# Reading a minibinder interface on a YezG family protein

The target is a YezG family immunity protein from Oceanospirillales: MDKTIDEVYASIGQQIAGAIKDYWSEAWLFVEFFEDAANFKGEYDSDSERKHYEVPDDVFDDFDVLYEITTEGGSNRWNRAKFTLYPDGKFNIDFQWDQALADEIAANS

The starting design is a 94-residue minibinder: MSERERRLIRRLRKLLGVTGVMIEVRVRGEDGEVLRIVPFSSDLSLSVVVKVLEEALRAAREMSGRASFIIRVDGETFRLTLEELQRVLRELQQ

The site centers on the target strand running from A37 to G42, which pairs with the binder's second strand through backbone hydrogen bonds. Around it, the target presents aromatic residues, including F33, F34 and F60, and many acidic ones, including E35, D36, E54, D57 and D64.

All structures and binding effects here are computed rather than measured, with outcomes based on a model's scoring of the interface. Each variant carries binder mutations and is compared with its parent, the best design so far.

## 1. R36F + I37L

In the second strand, binder R36 forms a salt bridge with target D57, hydrogen-bonds to the backbones of target F40 and V55, and rests against target F60. Binder I37 touches target F34. How do phenylalanine and leucine fare here?

Result: Predicted affinity decreases sharply, and the variant cannot be placed reliably. Phenylalanine cannot form the salt bridge, a plausible cost, although I37L may also contribute.

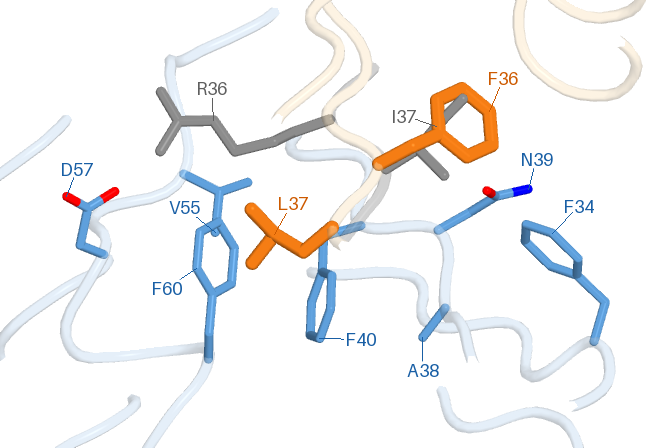
R36F + I37L is overlaid on the parent's pose, with old side chains gray, new ones orange, and target residues including F34, D57 and F60 blue. Only one of the repeated predictions is pictured each time, with dashes for its possible hydrogen bonds; some don't hold up in repeat predictions, and the text doesn't count them.

## 2. I37R

Binder I37 makes a hydrophobic contact with target F34. What happens when it alone becomes arginine?

Result: The mutation is computed to be unfavorable, and the binding geometry is uncertain. A flexible, charged side chain may fit against the ring less well than isoleucine.

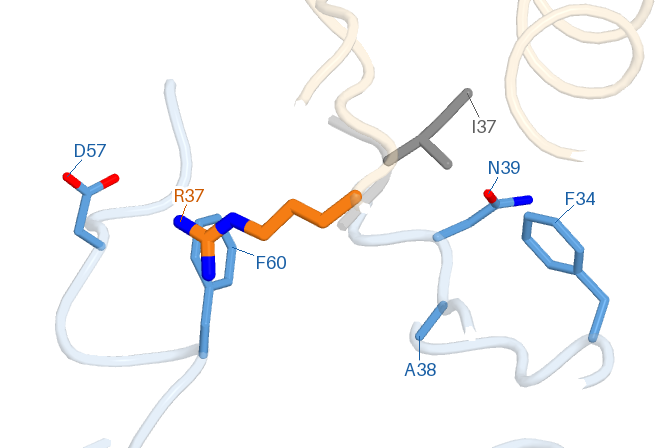
I37R is overlaid on the parent's pose near target F34, A38 and N39.

## 3. E33W + E55R

Binder E33, in the second strand, lies against the similarly charged target E54. Binder E55, in the second helix, sits near target E32, touches target F34 and hydrogen-bonds to target N39. What follows from replacing both acids?

Result: Computed binding goes down steeply, leaving no dependable picture of the contacts. Added bulk or a lost hydrogen bond could outweigh any relief of repulsion.

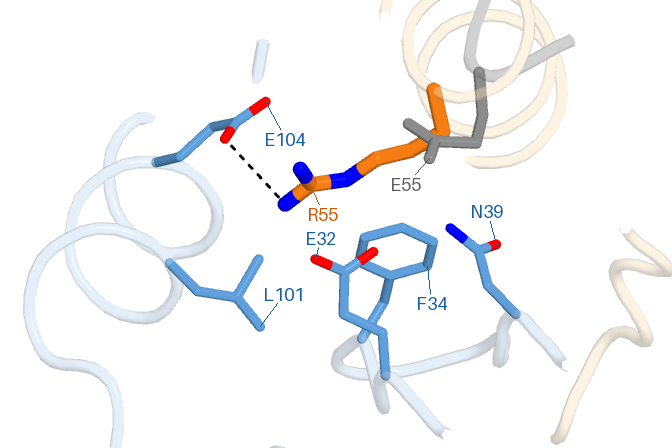
E55R is shown with target E32, F34 and N39.

## 4. I37R + K51R

Binder I37 and the second-helix residue K51 both touch target F34, and the lysine forms a salt bridge with target E35. How do two arginines compare?

Result: This variant is far inferior by the score, and its placement is unresolved. K51R does not rescue I37R, and together they may disturb the packing around target F34.

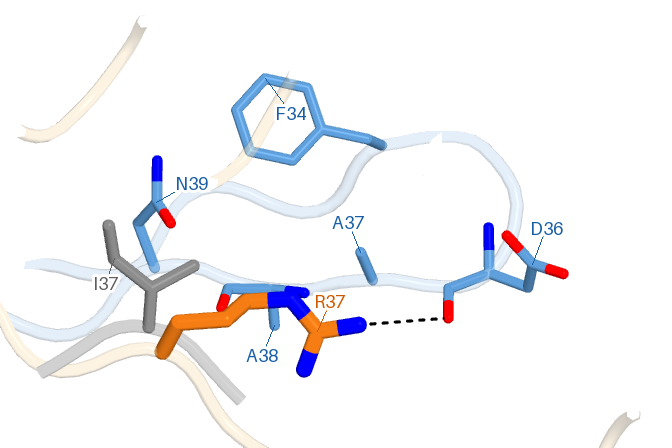
I37R appears beside target F34, D36 and N39.

## 5. I37L + R58H

Binder I37 leans on target F34, while binder R58, in the second helix, only grazes target E32 and N39. What do leucine and histidine do?

Result: Predicted affinity decreases greatly, with no trustworthy bound arrangement. Altered branching at 37 or reduced positive charge at 58 could be responsible.

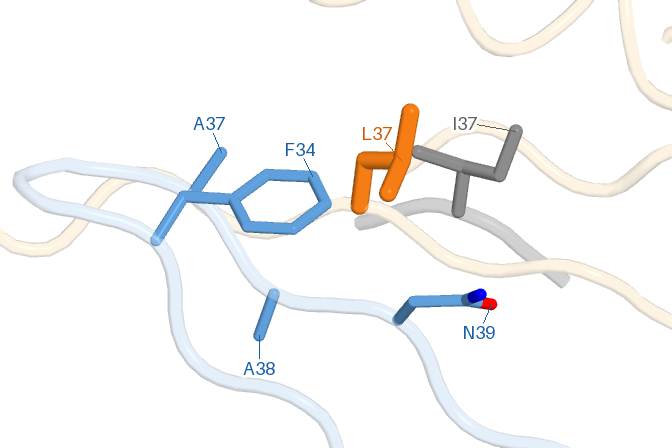
I37L is drawn with target F34, A37, A38 and N39.

## 6. E24P

Binder E24, in the first strand, lies near another acid, target D57. What is the effect of proline?

Result: The change is computed to be strongly unfavorable, and the docking is uncertain. Proline removes the charge but also a backbone hydrogen-bond donor, so it may distort the binder's sheet.

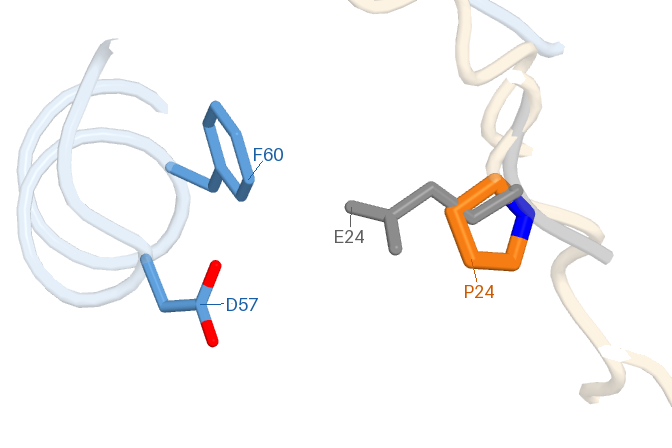
E24P is superimposed on the parent's pose near target D57 and F60.

## 7. I37T + F40W

Binder I37 touches target F34. Binder F40, in the loop after the second strand, nestles against target F33, D36, A37 and A38. How does threonine paired with a larger ring perform?

Result: Computed binding goes down markedly, and the new contacts cannot be assigned. Threonine may offer too little hydrophobic surface, or tryptophan may crowd its neighbors.

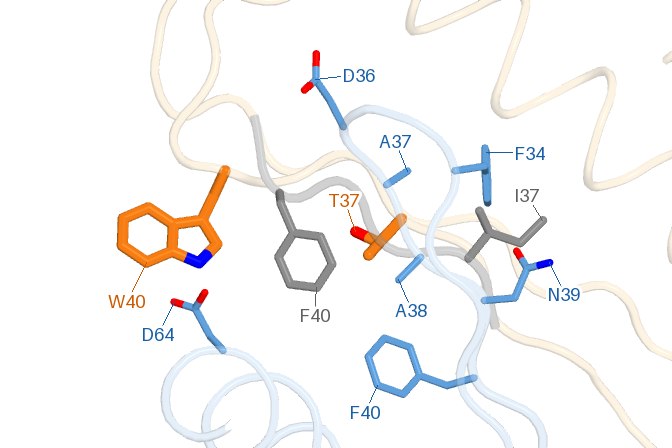
I37T + F40W is laid onto the parent's pose beside target F34, D36, A37 and A38.

## 8. I37V

Binder I37 meets target F34 with a branched side chain. Valine keeps the branching with one carbon fewer. Does that matter?

Result: The variant is inferior by the score and lacks a well-defined binding mode. Since arginine also loses ground, this parent seems to prefer isoleucine's particular size and shape.

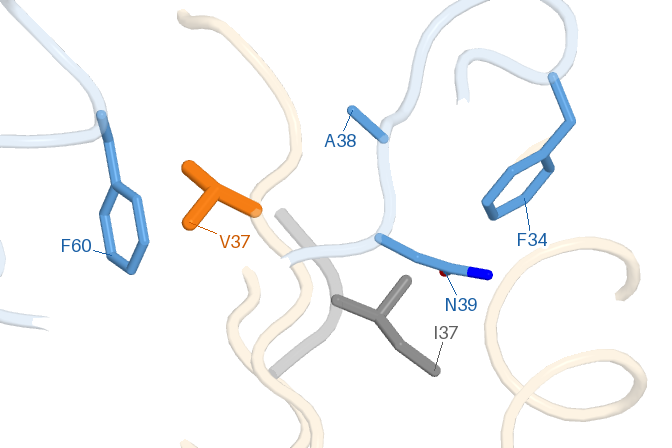
I37V is overlaid on the parent's pose near target F34, A38 and N39.

## 9. R28N + E33H

Binder R28, in the first strand, forms a salt bridge with target E54, which binder E33 also touches. What happens when both become largely neutral?

Result: Predicted affinity decreases, and the binder's position is uncertain. Losing the attraction may cost more than removing the repulsion gains.

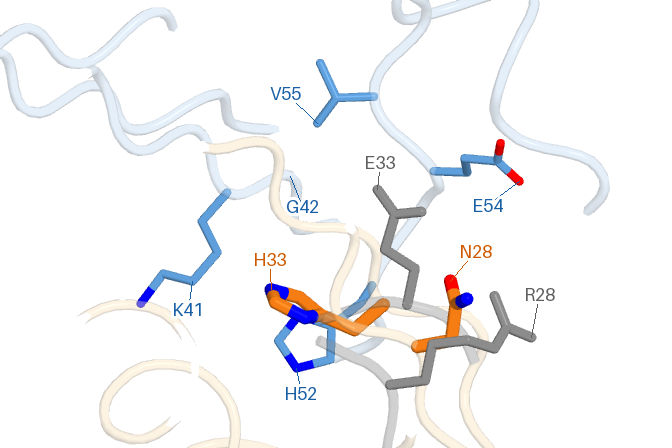
R28N + E33H is shown with target K41, H52 and E54.

## 10. L35F + V38G

In the second strand, binder L35 lies against target N39 and K41. Binder V38 pairs with the backbone of target A38 and touches target F40 and F60. What comes of enlarging one side chain and removing the other?

Result: The pair is computed to be unfavorable, with no reliable complex. Glycine may sacrifice packing and loosen the strand, but its effect is not isolated.

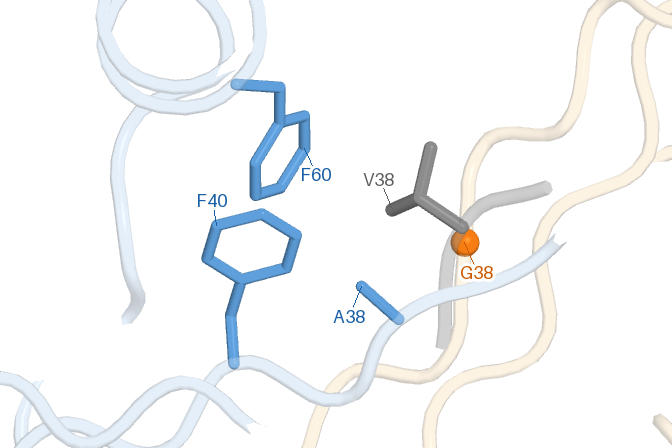
V38G is placed on the parent's pose beside target A38, F40 and F60.

## 11. S41R + K51R

The parent is still the starting design. Its loop residue S41 shares a backbone hydrogen bond with target D36, and its K51 contacts target F34 and E35. How does arginine at both positions fare?

Result: Predicted affinity increases greatly, and this variant becomes the parent. Binder R41 forms salt bridges with target D64 and E68 and touches target Y67, while binder R51 pairs with target D36. Binder S42 now hydrogen-bonds to that aspartate's backbone, and binder I37 leaves target F34. Better charge pairing probably helps, though neither mutation can take sole credit.

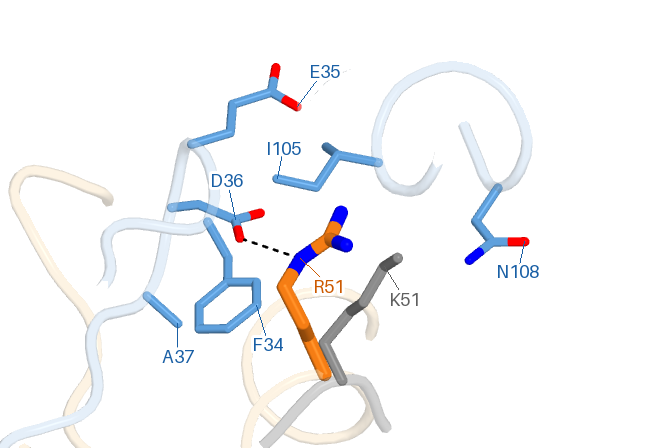
K51R is drawn among target F34, E35, D36 and I105.

## 12. F40I

Binder F40 now contacts target F33, A37, A38, D64 and Y67. What happens with isoleucine in its place?

Result: Computed binding goes down sharply, and no clear bound geometry emerges. A shorter side chain that branches near the backbone may be unable to span this patch.

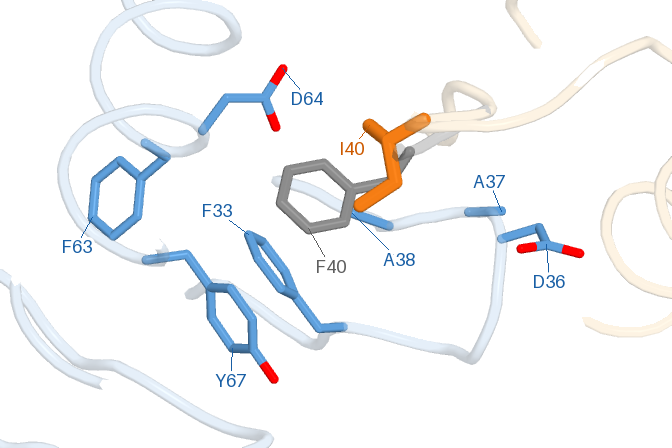
F40I appears with target F33, A37, D64 and Y67.

## 13. I37K + R41K

Binder I37 now only brushes target A38 and N39, while binder R41 engages target D64, Y67 and E68. How do two lysines compare?

Result: They are far inferior by the score, with the interface unresolved. Lysine may not reproduce arginine's hydrogen bonding at 41, or charge may be poorly accommodated at 37.

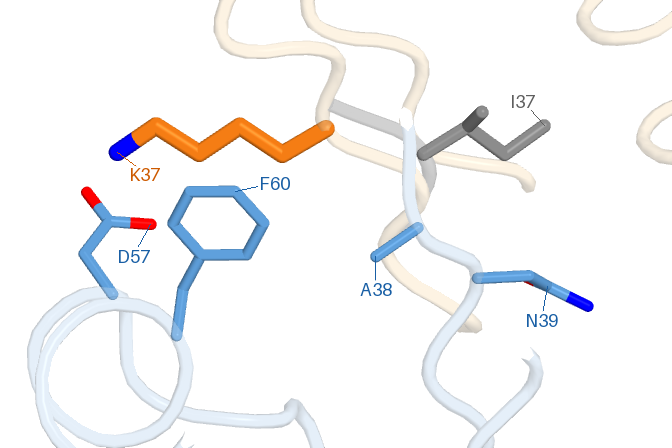
I37K is shown near target A38, N39, D57 and F60.

## 14. L35F + Q93E

Binder L35 rests on target N39 and K41, while binder Q93, in the third helix, has no persistent target contact. What do phenylalanine and glutamate bring?

Result: Computed binding goes up, and both mutations are carried forward. Binder F35 keeps the same partners, and its ring may cover them more fully, although Q93E could act indirectly. This hints that V38G was the liability in variant 10, albeit in a different parent.

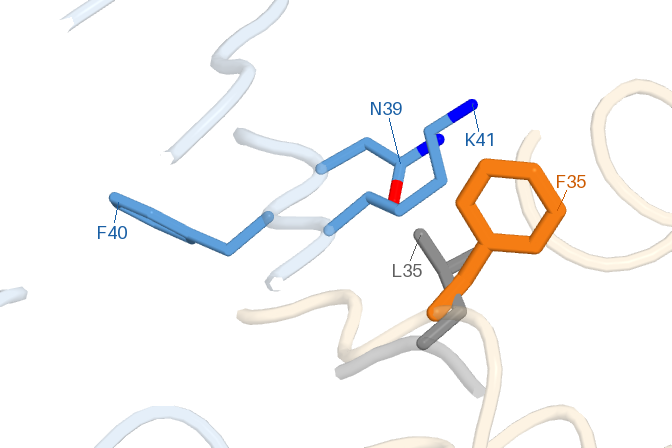
L35F is drawn against target N39, F40 and K41.

## 15. D31H + E54R

Binder D31, in a loop, makes no lasting target contact, and binder E54, in the second helix, just reaches target N108. What follows from exchanging these acids for histidine and arginine?

Result: The pair is computed to be favorable and gives the next parent. Binder R54 lies against target N108 and hydrogen-bonds to its backbone, while binder H31 skims target H52. The added bond, less negative charge near an acidic target, or both could explain the gain.

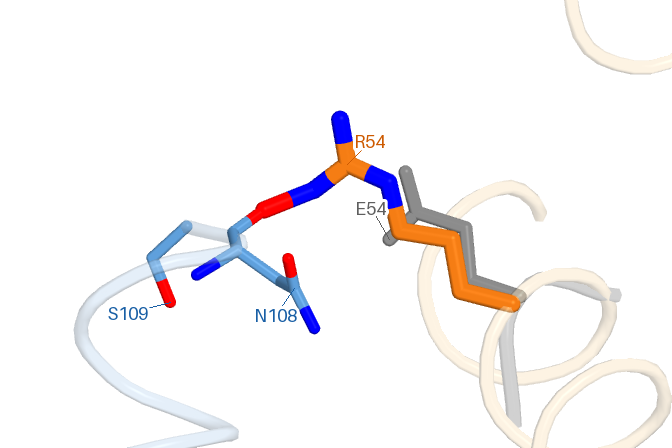
E54R appears beside target N108 and S109.

## 16. F40M + R54A

Binder F40 touches target F33, A37, A38, F63, D64 and Y67, and binder R54 bonds to target N108. How do methionine and alanine perform?

Result: Predicted affinity is essentially unchanged, so the parent stays. Binder M40 retains much of the packing, but binder A54 makes no stable contact and binder R41 loses target D64 and Y67. The contacts do not explain the tie, though the two mutations might offset each other.

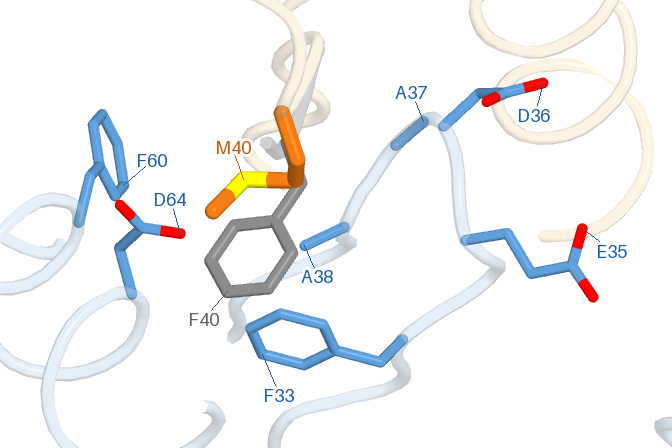
F40M is shown with target F33, D36, A37, A38 and D64.

## 17. F40R

The ring of binder F40 lies among target F33, A37, A38, F63, D64 and Y67. What does arginine do here?

Result: This variant is superior by the score and becomes the parent. Binder R40 keeps the packing against target F33, A37 and A38 and the backbone bond to target D36. It adds a salt bridge with target D64 and a hydrogen bond to the backbone of target F34. Its long stem probably stands in for the ring while its charged tip finds polar partners.

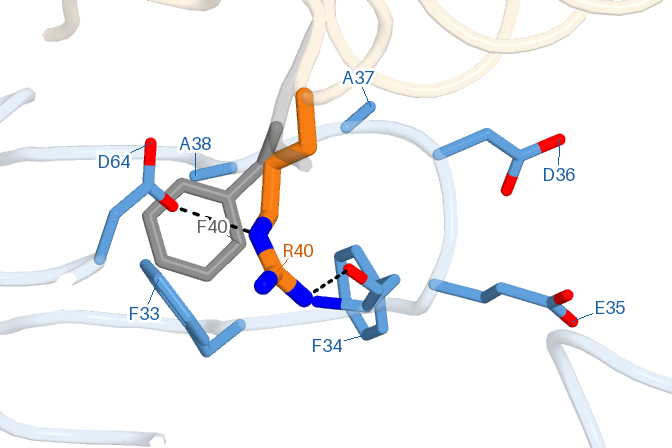
F40R is drawn among target F33, F34, D36 and D64.

## 18. V38R + P39S

Binder V38 pairs with the backbone of target A38 and touches target F60. Its strand neighbor P39 has only glancing contact with target D36 and A37. What changes with arginine and serine?

Result: Computed binding holds about level, and the parent is retained. Binder R38 preserves valine's contacts and adds a salt bridge with target D57, while binder S39 remains peripheral. The bridge may add little because binder R36 already engages that aspartate, or losing proline's rigidity may cancel a gain.

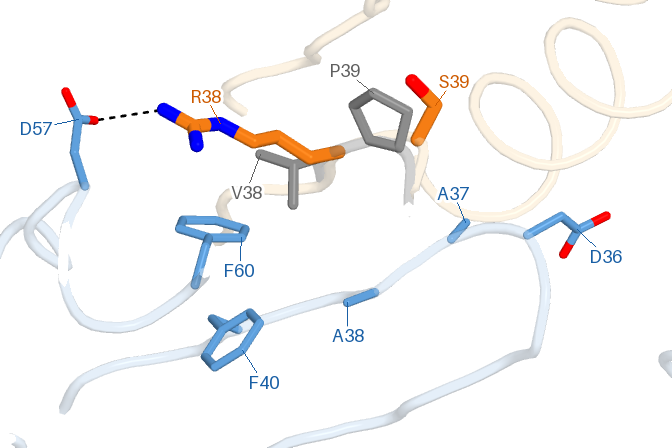
V38R + P39S appears with target D36, A38, D57 and F60.

## The final design and what the target favors

The best design is variant 17, carrying D31H + L35F + F40R + S41R + K51R + E54R + Q93E, with predicted affinity far above that of the start.

Its sequence is: MSERERRLIRRLRKLLGVTGVMIEVRVRGEHGEVFRIVPRRSDLSLSVVVRVLREALRAAREMSGRASFIIRVDGETFRLTLEELQRVLRELEQ

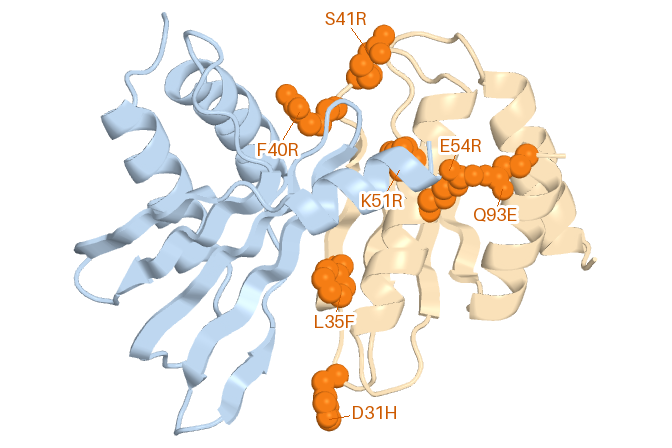
The final complex shows the target in pale blue and the binder in pale orange, with side chains that differ from the start as orange spheres.

The predictions favor a binder strand paired with the target backbone, surrounded by basic side chains. Along that strand, binder F35 covers target N39 and K41, binder R36 pairs with target D57, and binder position 38 supplies a side chain that reaches target F60. Isoleucine is the safest choice at binder position 37, since every variant replacing it fares worse.

Binder position 40 appears to need reach. Arginine does best, combining packing with a salt bridge to target D64, while phenylalanine serves and methionine seems tolerated. Arginines at binder positions 41 and 51 are favored as a pair, and both end up against target D36. Binder R54 reaches target N108, though its individual value is uncertain.

The predictions argue against proline at binder position 24 and isoleucine at 40. Paired mutations cast more tentative doubt on phenylalanine at 36, glycine at 38 and tryptophan at 40. Positive charge alone is not enough: it appears to help where it finds a partner while preserving the packing and backbone pairing.